# Antibody replacements at the surface of a Nostocales phage tail assembly protein

The site on this phage tail assembly protein from Nostocales poses a mixed chemical problem. A helix presents aliphatic and aromatic side chains among polar ones, while nearby strands and loops expose backbone groups and basic residues. The binder, an antibody Fv, has to cover nonpolar surface while compensating the polar groups it removes from water.

Target sequence, possibly a single domain of the protein: MSYREFSFILPKGLIDSNDEIHRYGKMRSTTGKDEIIIQQDVQVQKFAEYGVLVTLSRVITELGHLSQITPKLLEQLFLVDLVYLQELYDQINQPITGGWLSEGEC

Starting Fv sequences: VH: QITLKESGPTLVKPTQTLTLTCTVSGFSEKVPDDHWIRQPPGKALEWLGVITYYGGKEYNAAFMSRLTITKDNSKNQVVLTMNNMDPVDTATYYCARDDLKTQSLDYWGQGTLVTVSS VL: DIQMTQSPSSLSASVGDRVTITCKASQDVKDRLAWYQQKPGKAPKLLIYDVSKRATGVPDRFSGSGYGTDFTFTISSLQPEDIATYFCQQNENIRYTFGQGTKLEIK

Modelled complex:
């Protein structure tokens, strides 16, 4: 099974160094490997709030035409875009009691 | 038990602006995407646009110049504004909400017929 | 924009028949294809998502298959309540598009 991807549209968009605005993207569910890598990150250990940027940089699989998605790049997000992405991440990865499963219906 | 209901005028004159409101109740998710779709009588469904919870937007290219979708989360309302109405815009207008499990349009309003004529 | 073309535009079949409707995309939409049922005077209802997965409460006689650009929707044994128009829809692109619809009638 491959990762399931969830499309998103940023309210304002990430502006890159060429002044191009990137609004459309895709996010996957997190994995155990992601959690390990995030917990071991040196910036996260020093500054726990940086964990959100490291997390998003790993699970965002597409953002416009950007070739690489790094925590430093995501520092440029407008606050409303960051809040939206965090809430989407939480919805995608929440435990299921009456919601949805990512999964093996086959 | 999410419900959607379209409201607004059912008769509009050519050149006037249409404003439709979709009221959503029974909200259970924090980041829903809301869509507008229309269907001319006896014809196919035509996607008009989408708005995300915090206002990310995309429109059908054929309507971009005269179409605006806005959202008021405090009232659970999604608003369609369409300028310069023409008789060919006569259609049933639906609002719909996607679901993260299906990533498809699970929730639809009942629709409202809007007639554009003199 | 991605164009979705359904075949046939209409069809008549008898109760118990196997019914097949096809949908062709102008570009690769991978597995991001849905099927909707619309009865006269009603809003569409989601039947199939991600090509082959049935929405909650949808009977087993409805199924779908395909990948990329060519998709098939099947009713294994037509029932009287299945009289409707059926639409395919891609959601790989952020600008969704619907097929033109297939009107299904009972002989």

All structures and binding effects described here are computational predictions, and none is a laboratory measurement. Binder residues are labelled VH or VL, and unlabelled residues belong to the target. Numbering runs sequentially along each chain and follows no antibody scheme. Each variant is built on and compared with the current lead, initially the starting Fv.

## 1. VH K30H and VL Y49W

VH Lys30 in CDR-H1 grazes Glu87 and Gln91, and the framework residue VL Tyr49 grazes Arg4. Replacing them with histidine and tryptophan, respectively, weakens predicted affinity for the target.

VH His30 just reaches Gln91, VL Trp49 stays at the margin of Arg4, and VH Val31 loses its packing against Leu88. That loss may contribute, but this pair alone cannot apportion the effect. Neither replacement is kept.

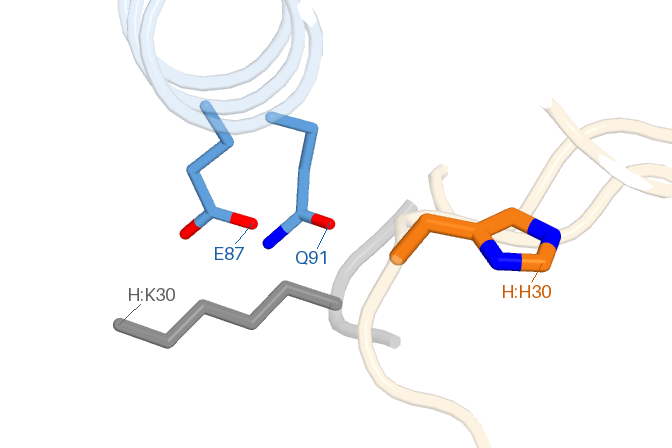
VH K30H beside Glu87 and Gln91, with the old side chain in gray, the new one in orange and target residues in blue. In every panel, a dashed line is a polar contact in that particular model; the text counts only contacts that most of the models share.

## 2. VH T52L

VH Thr52 in CDR-H2 rests against Ile9 on a target strand. With T52L, the modelled association seems to deteriorate sharply.

No reliable binding arrangement emerges. The longer, wholly nonpolar leucine may fit poorly beside the strand's polar backbone, and threonine stays.

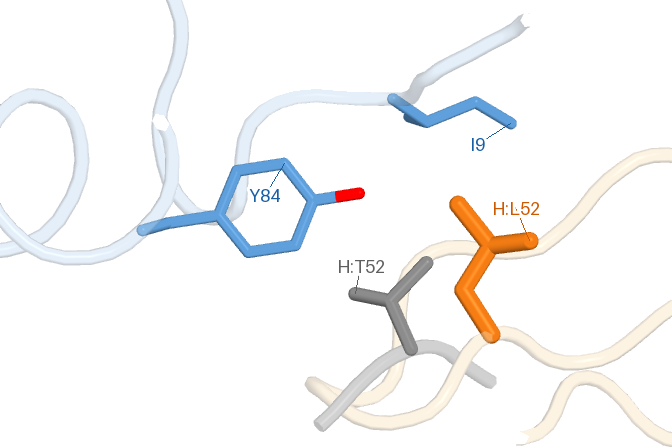
VH T52L with Ile9 and Tyr84.

## 3. VH G56V and VH Q103V

VH Gly56 in CDR-H2 lightly contacts Ile9, Leu10 and Pro11, while VH Gln103 in CDR-H3 hydrogen-bonds to the Glu5 backbone and lies against Phe6. In terms of predicted binding, valine at both positions makes the binder far inferior to the current lead.

The complex cannot be modelled with confidence, and the pair is dropped. Crowding at VH position 56, loss of the glutamine's hydrogen bond, or both could be responsible.

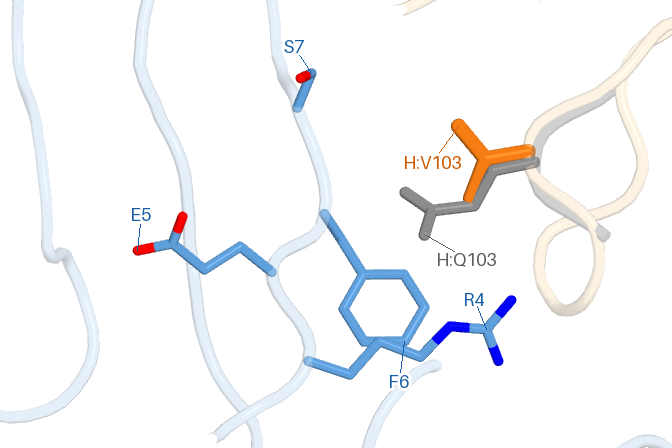
VH Q103V laid onto the earlier design's pose, with Arg4, Glu5, Phe6 and Ser7.

## 4. VL E92Q

VL Glu92 in CDR-L3 forms a salt bridge with Lys26. In the E92Q variant, the binder's computed hold on the target is weaker.

Glutamine hydrogen-bonds to Lys26 and makes backbone hydrogen bonds with Tyr24 and Lys26. Elsewhere, VL Lys30 no longer sits near the like charge of Lys26, but VH Tyr54 loses its hydrogen bond to Glu87. In this background, the neutral contacts apparently fail to repay the losses, so glutamate stays.

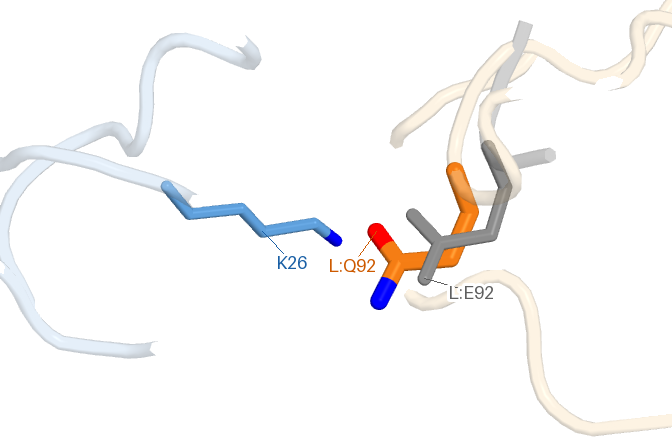
VL E92Q with Lys26.

## 5. VH K30H

Histidine replaces VH Lys30, at the fringe of Glu87 and Gln91, this time alone. The variant's predicted engagement with the target fades.

The ring settles against Gln91, yet VH Val31 again loses its packing with Leu88. Since both histidine variants share this loss, the ring probably disturbs how its neighbour meets the helix. Lysine is retained.

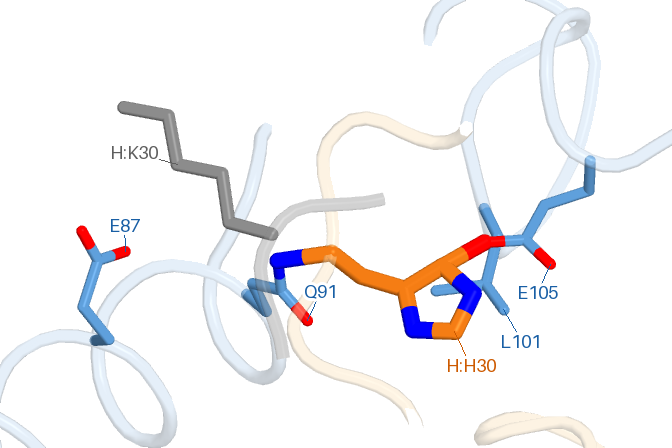
VH K30H with Glu87, Gln91, Leu101 and Glu105.

## 6. VH E58Q

VH Glu58 in CDR-H2 forms a salt bridge with Arg23. In comparison to the current lead, the binder carrying E58Q shows a loss of predicted affinity.

Glutamine only brushes Ile9. The two side chains are nearly the same size, which points to the missing charge as the cause. The replacement is discarded.

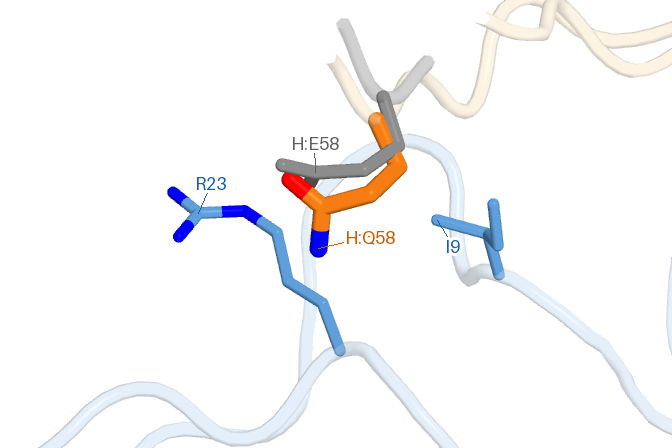
VH E58Q with Ile9 and Arg23.

## 7. VH G56S

VH Gly56 skims the stretch from Ile9 to Pro11. Replacing it with serine greatly weakens predicted affinity.

The variant has no dependable pose and is set aside. Serine is small, so the position may lack room for any side chain, or the loop may need backbone angles that glycine adopts most easily.

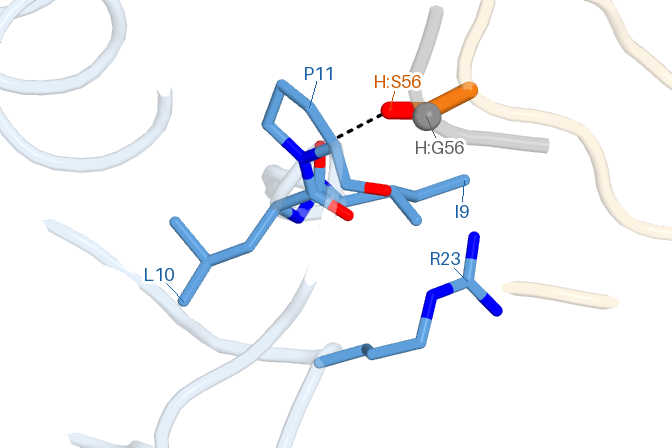
VH G56S with Ile9, Leu10, Pro11 and Arg23.

## 8. VH G56K and VL D50Q

VH Gly56 borders Ile9, Leu10 and Pro11, and VL Asp50 in CDR-L2 forms a salt bridge with Arg4. With G56K and D50Q together, the modelled association seems to deteriorate severely.

The new contacts are too uncertain to describe. Lysine adds bulk and positive charge near Arg23, while glutamine removes a counter-charge for Arg4. Either could contribute, and neither is kept.

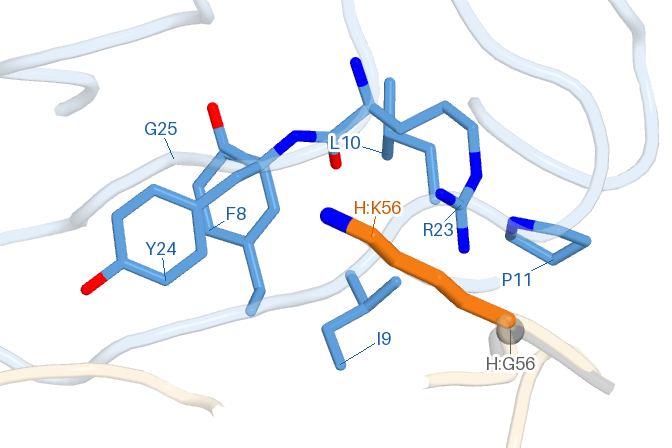
VH G56K laid onto the earlier design's pose, with Phe8 through Pro11 and Arg23 through Gly25.

## 9. VH D99T

VH Asp99 in CDR-H3 makes no persistent contact with the target. In terms of predicted binding, D99T makes the binder superior to the current lead.

Threonine makes no lasting contact either, so the contacts do not explain the gain. An indirect effect on loop shape or local charge is possible. VH D99T is carried forward.

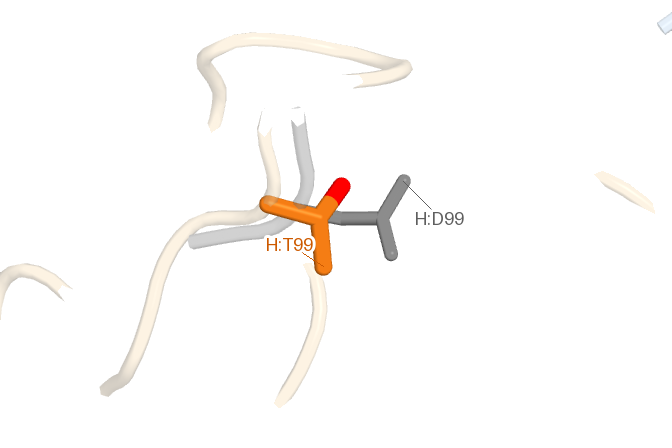
VH D99T, with no target residue close enough to be drawn.

## 10. VH G56M

Methionine replaces VH Gly56, which makes glancing contact with Ile9, Leu10 and Pro11. In this variant, the binder's predicted hold on the target is much weaker.

No well-defined complex results, and glycine stays. A flexible nonpolar side chain fares as badly as a small polar one, which suggests a constraint of space or backbone geometry.

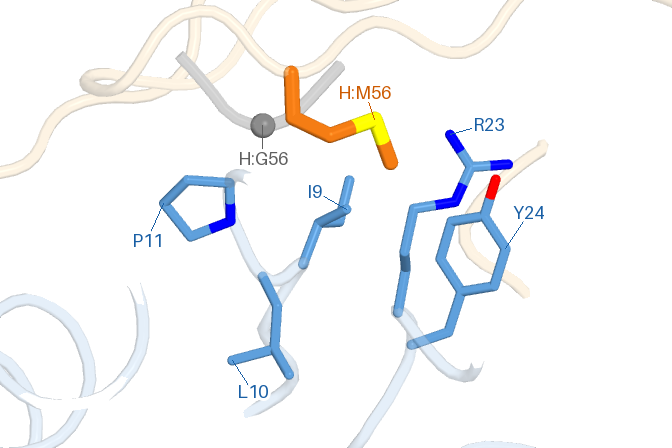
VH G56M with Ile9, Leu10, Pro11, Arg23 and Tyr24.

## 11. VH Y54I

VH Tyr54 in CDR-H2 nestles against Pro11 and the helical residues Val80, Val83, Tyr84 and Glu87, and hydrogen-bonds to Glu87. The Y54I variant's engagement with the target is expected to fade drastically.

The binder cannot be placed reliably. Isoleucine is hydrophobic but lacks the broad ring and the hydroxyl, so it probably cannot span this patch. Tyrosine is retained.

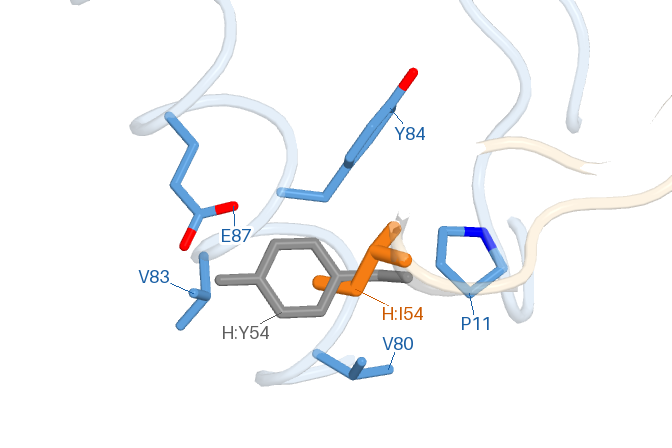
VH Y54I with Pro11, Val80, Val83, Tyr84 and Glu87.

## 12. VH D33A and VH T52N

VH Asp33 in CDR-H1 only just reaches Tyr84, and VH Thr52 lies against Ile9. In comparison to the current lead, the binder carrying D33A and T52N shows a gain in predicted affinity.

VH Ala33 has no stable target contact, whereas VH Asn52 hydrogen-bonds to the Ile9 backbone and rests against Tyr84. VH Val31 gains packing with Gln91 and VH Leu100 with Ile92, while VH Lys30 loses it with Gln91 and VH Val31 with Tyr84.

Asparagine resembles leucine in size, so its amide may be what suits it to the strand. Removing a carboxylate beside Tyr84 could also help, and the two effects cannot be separated. Both replacements join VH D99T in the current lead.

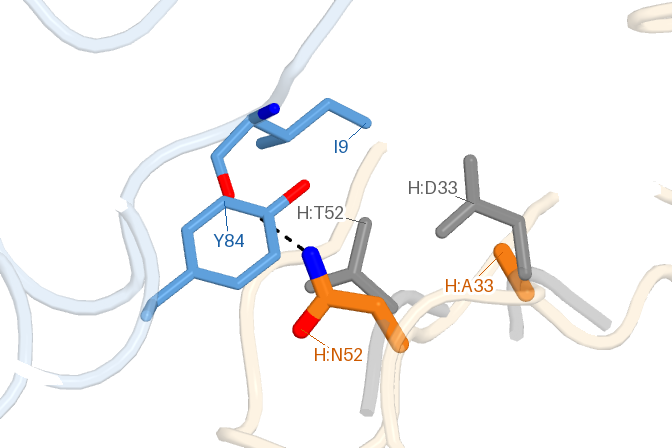
VH T52N and VH D33A with Ile9 and Tyr84.

## 13. VH E29S

VH Glu29 in CDR-H1 has no consistent contact with the target. Replacing it with serine leaves predicted affinity essentially as is.

Serine brushes Gln91, probably too lightly to matter, and is not adopted.

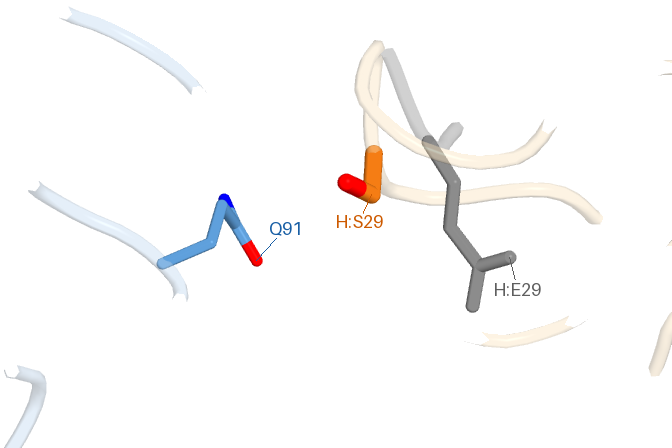
VH E29S with Gln91.

## 14. VH K57I and VL E92Q

VH Lys57 in CDR-H2 makes a backbone hydrogen bond with Arg23, and VL Glu92 pairs with the charge of Lys26. With K57I and E92Q together, the modelled association seems to hold.

VH Ile57 keeps the backbone bond. VL Gln92 again trades the salt bridge for hydrogen bonds with Tyr24 and Lys26, and the close approach of VL Lys30 to Lys26 disappears. Because E92Q alone is unfavourable in variant 4, either K57I or the altered background may offset its cost. The current lead stays as it is.

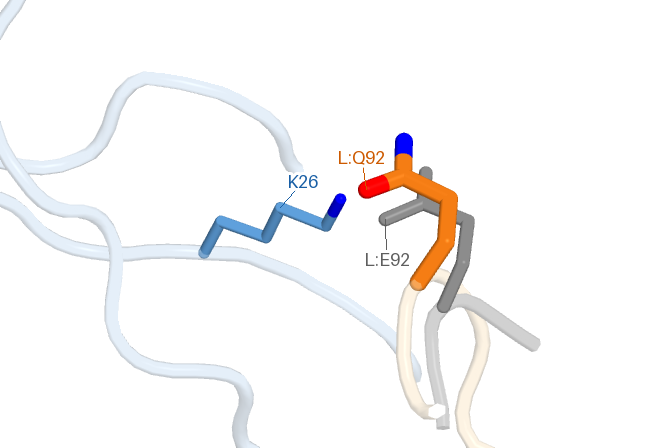
VL E92Q beside Lys26.

## 15. VH V31M and VL R32Y

VH Val31 in CDR-H1 sits against Glu87, Leu88 and Gln91, while VL Arg32 in CDR-L1 lies near the like charge of Arg4. In terms of predicted binding, V31M and R32Y put the binder on par with the current lead.

VH Met31 keeps the helix contacts and adds Tyr84, and VL Tyr32 hydrogen-bonds to the Glu5 backbone. VL Lys30 gains a salt bridge with Glu5, and VL Glu92 a backbone hydrogen bond with Lys26. These apparently favourable contacts leave the flat outcome unexplained. Neither replacement is adopted.

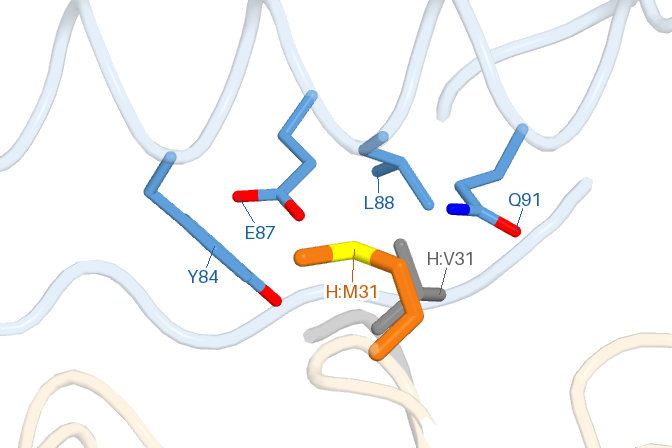
VH V31M with Tyr84, Glu87, Leu88 and Gln91.

## The resulting design and the target's preferences

Variant 12 is the best design overall. It carries VH D33A, T52N and D99T, and is predicted to bind far better than the starting Fv, with a confidently modelled interface.

Final Fv sequences: VH: QITLKESGPTLVKPTQTLTLTCTVSGFSEKVPADHWIRQPPGKALEWLGVINYYGGKEYNAAFMSRLTITKDNSKNQVVLTMNNMDPVDTATYYCARDTLKTQSLDYWGQGTLVTVSS VL: DIQMTQSPSSLSASVGDRVTITCKASQDVKDRLAWYQQKPGKAPKLLIYDVSKRATGVPDRFSGSGYGTDFTFTISSLQPEDIATYFCQQNENIRYTFGQGTKLEIK

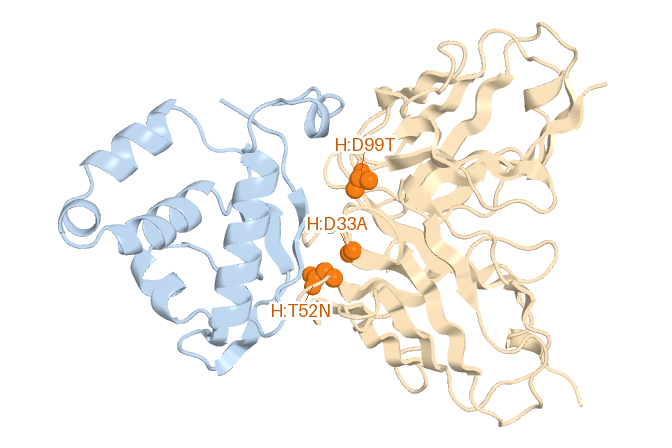
The whole final complex, with the target in pale blue, the binder in pale orange and side chains that differ from the start as orange spheres.

The predictions favour a CDR-H2 with tyrosine at VH position 54 to cover the helix and glycine at VH position 56 beside the strand. They also favour a backbone-bonding asparagine at VH position 52 together with alanine at VH position 33, and threonine over aspartate at VH position 99.

Acidic side chains appear to suit the region from Arg23 to Lys26. VL Glu92 pairs with Lys26, and VH Glu58 pairs with Arg23 at the start, although it contacts Tyr24 in the final model.

Other modelled contacts are not tested individually. VH Val31 meets the helix, VH Leu100 lies among Phe6, Gln91, Ile92 and Trp100, and VL Ile94 covers Ile9 and Tyr24. VH Gln103 bonds to the backbone of Glu5 and Ser7, and VL Asp50 pairs with Arg4.

The predictions argue most strongly against a side chain at VH position 56, leucine at VH position 52 and isoleucine in place of VH Tyr54. They also disfavour histidine at VH position 30 and a lone change to glutamine at either VH Glu58 or VL Glu92.